# Minibinder variants against holo-[acyl-carrier-protein] synthase

Target, holo-[acyl-carrier-protein] synthase from Gammaproteobacteria: MRILGIGTDLASIPRMAGLLERHGERLARRILHPVEWPGYHSSAAPAAFLARRFAAKEAASKALGVGVGAHMRFMDVGVDHDARGRPLLVFSGRAAETAGRLGVKESHISITDDRDYALAFVILQG

Starting binder, 75 residues: MELSARLFRRAHELGLRVEAKFRAGDKSILETAAELQRVARELYRESRKRGDTKAVRKLAKIRRKMSLVKEQFRQ

Here is the predicted structure of the unmutated complex.
Amino acid sequence: MRILGIGTDLASIPRMAGLLERHGERLARRILHPVEWPGYHSSAAPAAFLARRFAAKEAASKALGVGVGAHMRFMDVGVDHDARGRPLLVFSGRAAETAGRLGVKESHISITDDRDYALAFVILQG
Amino acid sequence: MELSARLFRRAHELGLRVEAKFRAGDKSILETAAELQRVARELYRESRKRGDTKAVRKLAKIRRKMSLVKEQFRQ
């Protein structure tokens, strides 16, 4: 298998906290894929949760070679976990169509954060 | 504190360069990926000082992903 795309993104947790305070659940509805809602509702740190997911989806869009919009929406990419608890990408809707056209067969994602930032790396292989 | 934030920003900058070099097929990506691994190692040390075991494991995964990149570009 070969690398088809690489993406990275950095999201500010304080900035996400400000946005969440101003916009409430409307912000989460624009960011989260359906599989991510249980984790969001159970999170002790919702701004950090959203920042991690935002960074992951931006990184995924760069790895797919598209911007969020015509070929991909935030809610069309999700972060789920396998049986061992490792993060994995879920593609739905237009994101699934784009990944299919590119021949994506595996995805690799790393997400880490501290107080101020969430950092994501995505590698797509096919 | 301030060091951790700088290292996160540096890791992001290097990641953007890895992206660009990957698209260009530029073999200097090997040097950029190695530098990103060094920054991830520094972040690992800072996380260990804080006792943040989850961050420690996640940072090791970043280093492994850069190894995948390096392996594809070695000839």

The site is mostly β-sheet. Binder helix 1 runs along the target strand from I3 to L10 and reaches the region around D114 and Y117. Helix 3 lies against target residues H108 to T112, F121 and I123, with its end near I3, while L36 of binder helix 2 also touches target F121. All structures and outcomes here are computed predictions, and none comes from an experiment.

Step 1. The starting binder takes two changes, H to S at position 12 and E to P at position 19. H12 rests on target T8, D9 and L10; E19 lies along I6 to T8 and hydrogen-bonds to the T8 backbone. The variant scores far below the start and is dropped. No reliable pose emerges. Proline probably disrupts helix 1, though the loss of H12 may also matter.

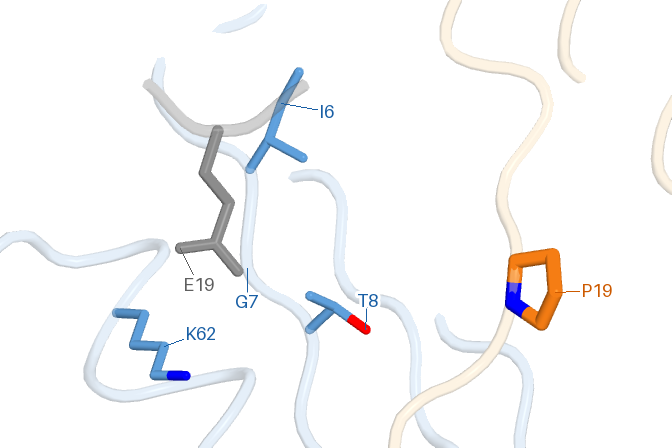
E (gray) to P (orange) at position 19, overlaid on the earlier pose, with target I6, G7, T8 and K62 in blue. Only one of the repeated predictions is pictured each time, with dashes for its possible hydrogen bonds; the description keeps to bonds found in a majority of the models.

Step 2. The change is A to V at position 5, where alanine touches target Y117. It is expected to hurt, so alanine stays. V5 still meets Y117, but binder S4 loses its hydrogen bond to target D114, and binder M66 leaves target F121. The branched side chain may shift how the binder sits.

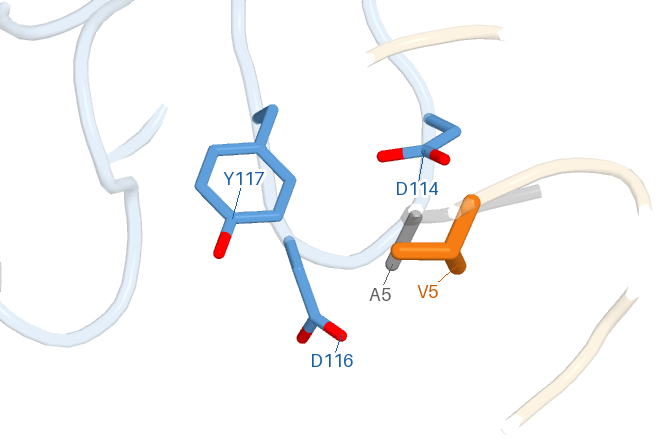
A to V at position 5, beside target D114, D116 and Y117.

Step 3. F to S at position 22 replaces a ring that covers target I3 through I6. This variant ranks lower than the start. S22 reaches only I6, probably because serine is too small to cover the flat patch of strand around G5.

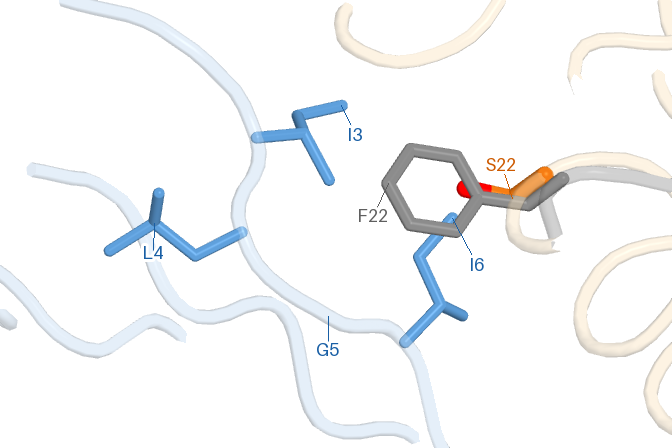
F to S at position 22, with target I3 through I6.

Step 4. E to L at position 19 comes with K to M at position 58. E19 bonds to the target T8 backbone, and K58, in helix 3, touches T112. By the score, the pair is inferior to the start. L19 meets target I6 and K62, while M58 spreads over S110 to T112. Leucine's side chain cannot bond to the strand, a plausible cost, but the changes are not separated.

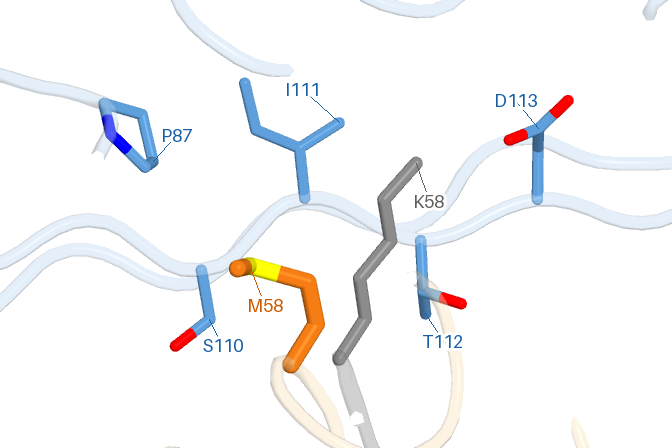
K to M at position 58, near target P87 and S110 through D113.

Step 5. The changes are F to W at position 8 and F to I at position 22. F8 sits among target L10, T112, D113, D114, Y117 and L119; F22 covers I3 through I6. The result ranks far lower than the start, and its placement on the target is uncertain. Tryptophan may be too bulky, isoleucine may substitute poorly for a flat ring, or both.

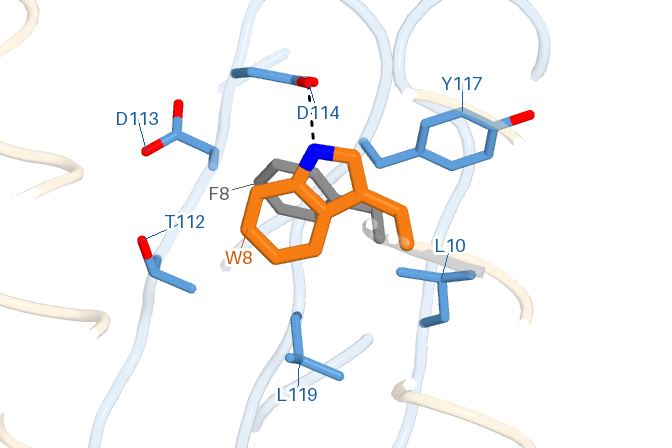
F to W at position 8, among target L10, T112 through D114, Y117 and L119.

Step 6. F to V at position 8 alters the same pocket residue, and R to W at position 9 replaces an arginine that touches and hydrogen-bonds to target Y117. Together they are expected to hurt. W9 keeps both Y117 interactions and adds L10, but V8 reaches only D114 and L119. An underfilled pocket is a likely cause.

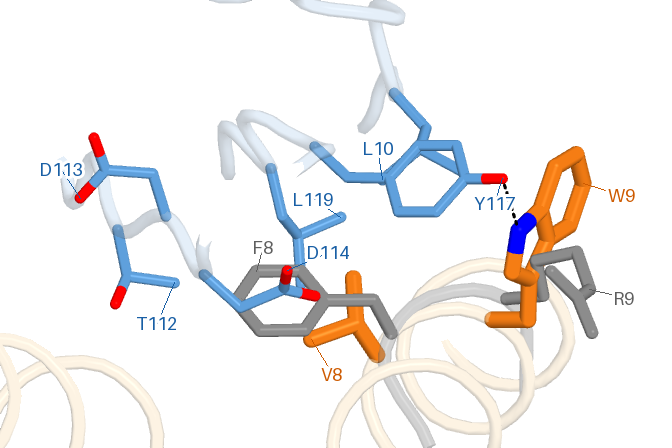
F to V at position 8 and R to W at position 9, with target L10, D114, Y117, L119 and neighbors.

Step 7. The change is F to M at position 22, at the ring lying over target I3 through I6. It scores far below the start. M22 retains I3 and I6 but misses L4 and G5, suggesting that a flexible hydrophobic chain cannot stand in for a ring. The contacts do not explain why it fares worse than serine.

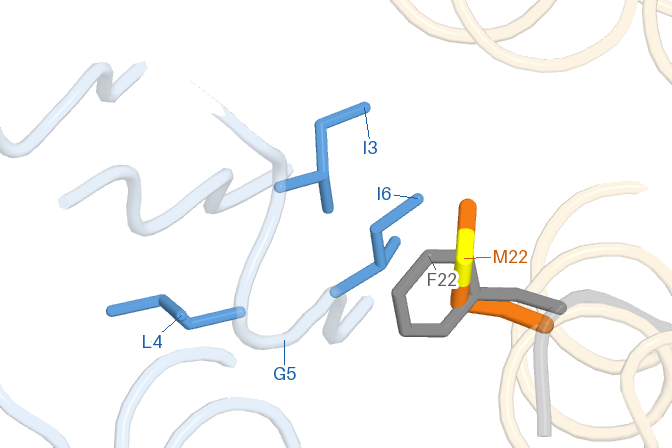
F to M at position 22, against target I3 through I6.

Step 8. A to I at position 5 is paired with F to A at position 8. A5 touches target Y117, and F8 occupies the adjoining pocket. The variant is far inferior by the score, leaving the start as the running best. I5 meets target D116, A8 touches only Y117, and binder S4 and R9 lose their hydrogen bonds. Emptying the pocket while adding bulk beside it probably unsettles this end of helix 1.

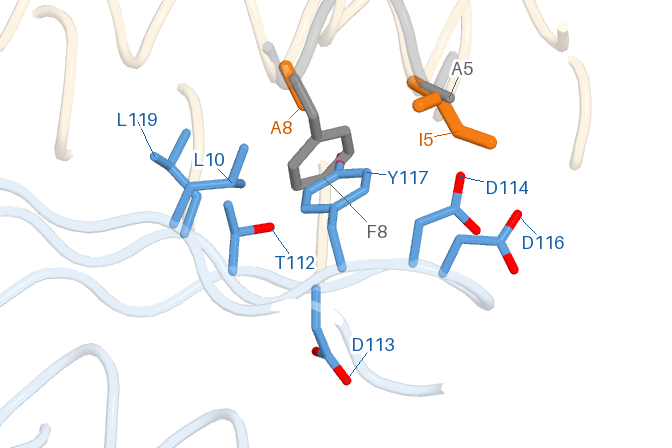
F to A at position 8 and A to I at position 5, with target L10, T112, D116, Y117 and neighbors.

Step 9. F to Y at position 8 adds a hydroxyl to the ring among target L10, T112 to D114, Y117 and L119. The variant ranks higher and becomes the running best. Y8 keeps that packing and hydrogen-bonds to T112 and the D113 backbone. Tyrosine seems to suit a pocket with both hydrophobic walls and a polar edge.

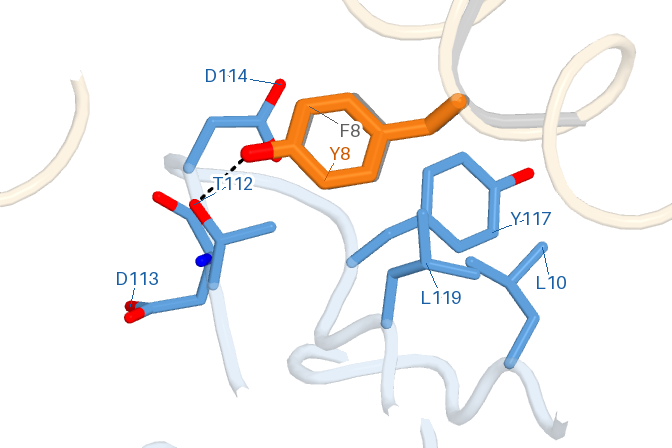
F to Y at position 8, among target L10, T112 through D114, Y117 and L119.

Step 10. F to Y at position 22 accompanies K to L at position 65. F22 covers target I3 through I6; K65 touches H108 to S110 and I123, bonding to S110. The pair is superior by the score, and both changes carry forward. Y22 adds hydrogen bonds to the I3 and L4 backbone, L65 meets H108 and F121, and binder K58 and K61 gain bonds to target S110 and I109, respectively. The new bonds, the hydrophobic residue near F121, or both could be responsible.

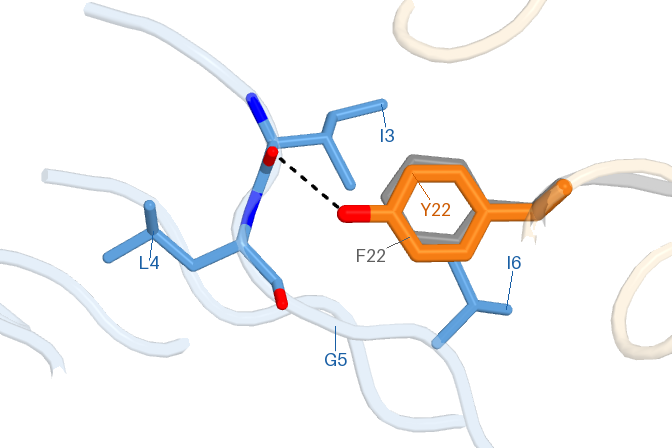
F to Y at position 22, over target I3 through I6.

Step 11. The changes are Y to Q at position 44 and L to M at position 65. Y44, in helix 2, has no consistent target contact; L65 touches target H108 and F121. This variant scores above the running best and replaces it. Q44 also stays off the target, while M65 additionally reaches I109, V122 and I123. Methionine's longer, flexible chain may fit the sheet better, though an indirect effect of Q44 remains possible.

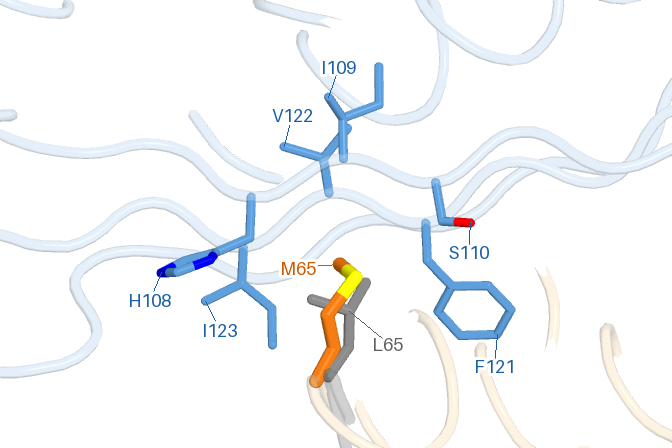
L to M at position 65, with target H108 through S110 and F121 through I123.

Step 12. Q to W at position 72 replaces a glutamine that touches target I3 and bonds to its backbone. The ranking is about the same, so Q72 stays. W72 rests on I3 without the bond, which appears dispensable or offset by the ring's packing.

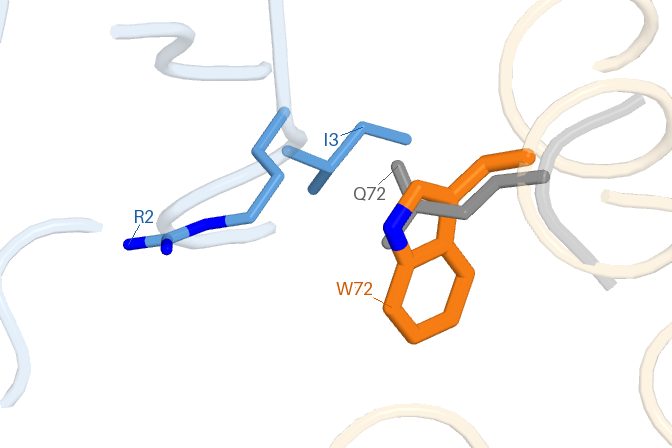
Q to W at position 72, beside target R2 and I3.

Step 13. Y to F at position 22 comes with K to A at position 58. Y22 bonds to the target I3 and L4 backbone; K58 touches I111 and T112 and bonds to S110 through its own backbone. The variant scores about level with the running best and is not kept. F22 preserves the packing without the bonds, and A58 retains T112 and the S110 bond. Neither the hydroxyl nor the long lysine chain seems essential.

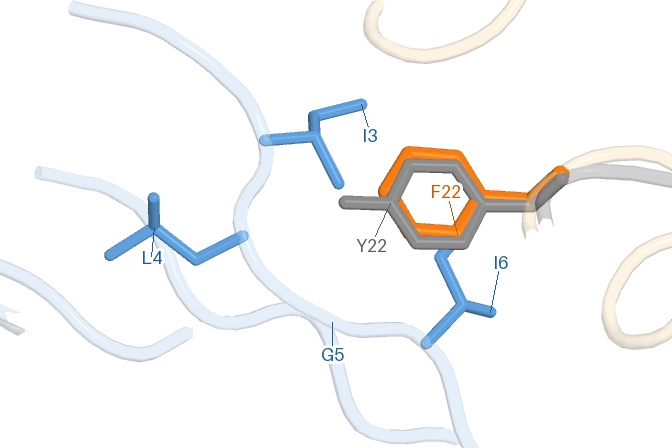
Y to F at position 22, with target I3 through I6.

Step 14. E to R at position 13, which lacks a consistent target contact, joins Y to F at position 22, where the ring covers target I3 through I6. The pair is expected to make little difference and is set aside. R13 finds no lasting partner, and F22 covers the same stretch, again suggesting that the ring matters more than its hydroxyl.

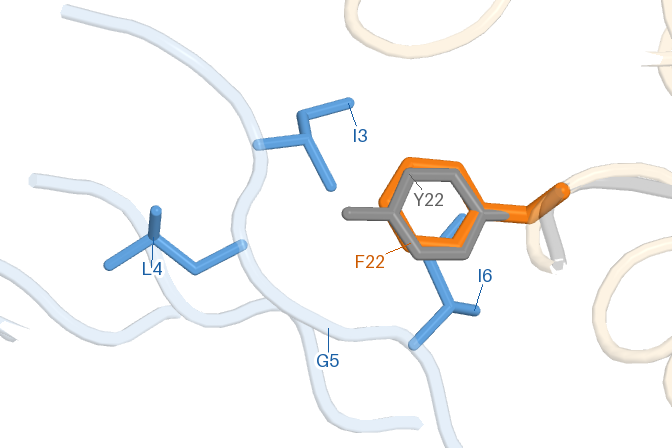
Y to F at position 22, alongside target I3, L4, G5 and I6.

Step 15. The changes are H to Y at position 12 and Y to F at position 22. H12 now touches target D9 and L10, and Y22 bonds to I3 and L4. The variant roughly ties with the running best, which stands. Y12 adds contact with T8, while F22 packs without the bonds. Position 12 apparently has room for a larger ring.

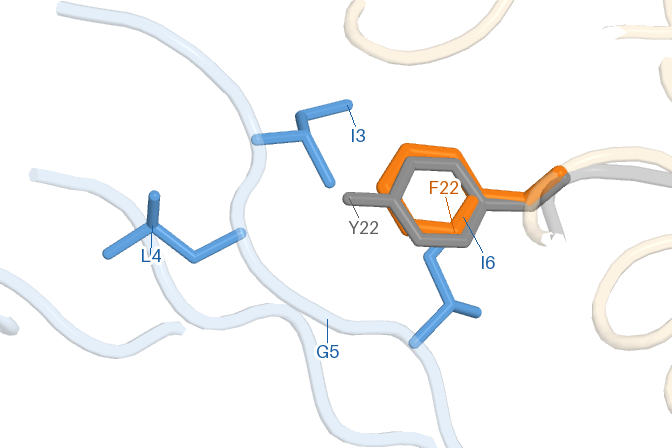
Y to F at position 22, facing target I3 through I6.

Step 16. E to S at position 19 shortens the side chain that follows target I6 to T8 and bonds to the T8 backbone. The ranking hardly moves, and E19 stays. S19 touches I6 and bonds to its backbone instead. Taken with the proline and leucine variants, this suggests that bonding to the strand matters more than length or charge.

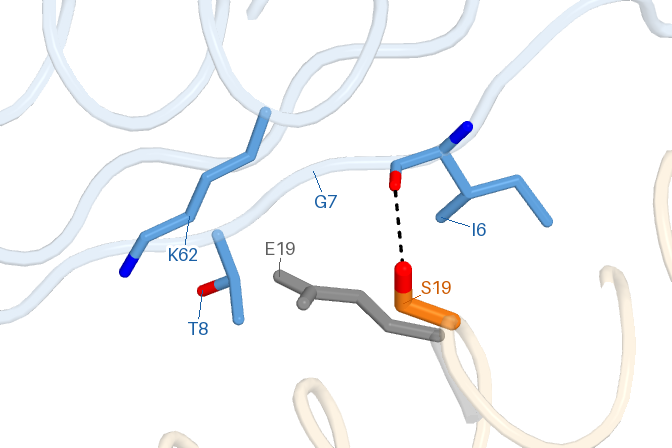
E to S at position 19, near target I6, G7, T8 and K62.

Step 17. R to E at position 9 is combined with Y to H at position 22. R9 touches and bonds to target Y117; Y22 covers I3 through I6. By the score this is about even with the running best, and neither change is kept. E9 preserves both Y117 interactions despite the reversed charge. H22 touches I3 and I6 and bonds to the I3 backbone, so a smaller, polar ring may suffice.

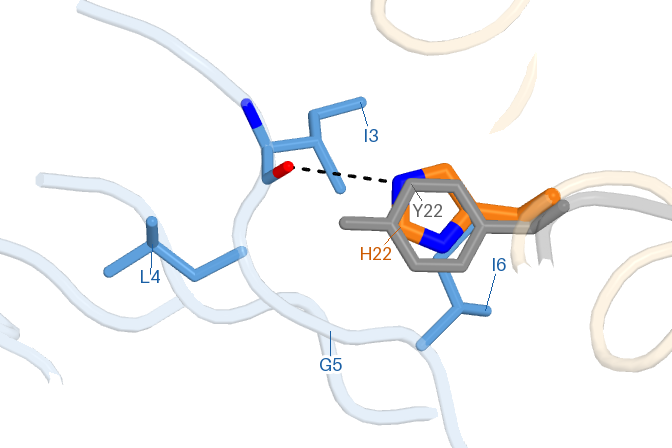
Y to H at position 22, with target I3 through I6.

Step 18. The change is R to M at position 9, the hydrogen-bonding partner of target Y117. It ranks alongside the running best, so R9 remains. M9 lies against Y117 without bonding, which suggests that packing is enough here.

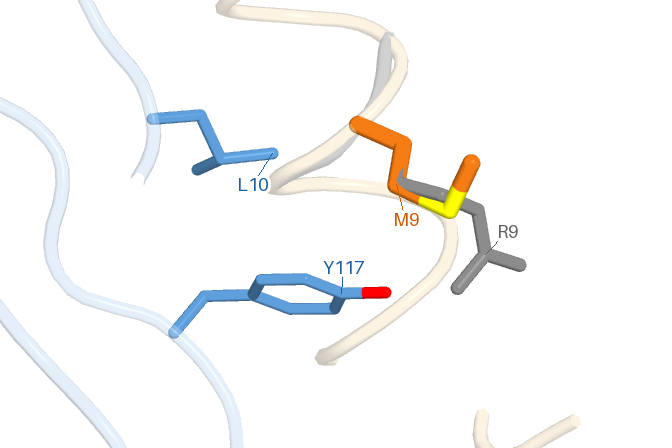
R to M at position 9, beside target L10 and Y117.

Step 19. K to N at position 58 accompanies Q to L at position 72. K58 touches target I111 and T112, and Q72 touches and bonds to I3. The variant scores about the same as the running best and is not adopted. N58 adds a bond to the I111 backbone, while L72 keeps only the I3 packing. The effects may cancel, or both may be small.

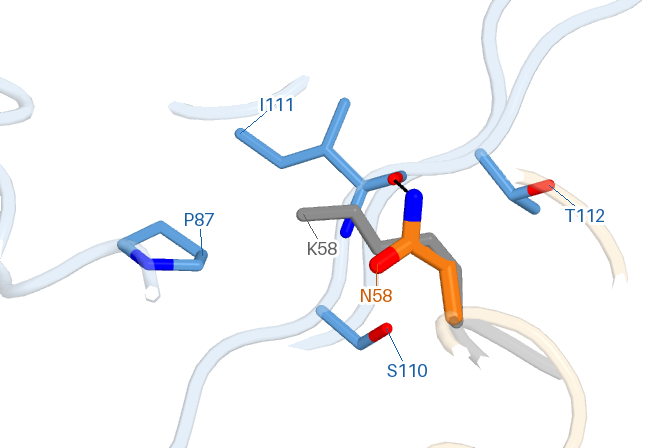
K to N at position 58, near target P87 and S110 through T112.

The best design overall comes from step 11: MELSARLYRRAHELGLRVEAKYRAGDKSILETAAELQRVARELQRESRKRGDTKAVRKLAKIRRMMSLVKEQFRQ

It differs from the start by F to Y at positions 8 and 22, Y to Q at position 44 and K to M at position 65. It ranks far higher than the start, and its interface is predicted with confidence.

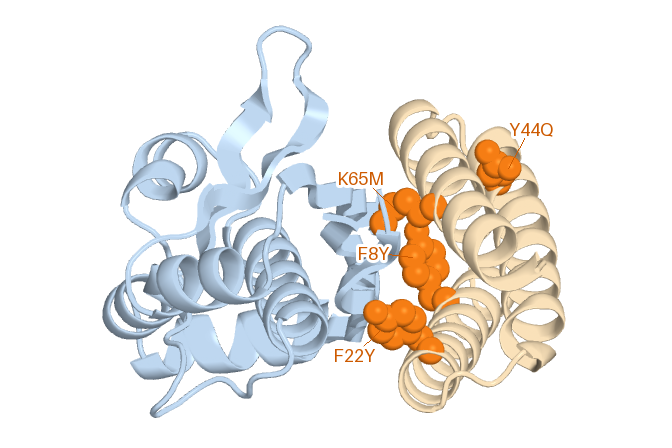
The final complex, with the target pale blue, the binder pale orange and side chains that differ from the start as orange spheres.

The predictions favor two aromatic anchors on binder helix 1. Position 8 does best with tyrosine, which fills the pocket by target L10, Y117 and L119 and bonds to T112. Position 22 favors a flat ring over target I3 to I6, and variants carrying Y, F or H there rank similarly. Position 19 appears to suit a polar side chain, E or S, that bonds to the strand backbone. On helix 3, the favored design places methionine at position 65 against target H108, I109 and F121 to I123, although that change is never tested alone. Binder positions 9, 58 and 72 appear tolerant.

The predictions argue against replacing alanine with a branched residue at binder position 5, and against losing the ring at 22. From paired changes only, they also disfavor small residues or tryptophan at position 8, and proline or leucine at 19.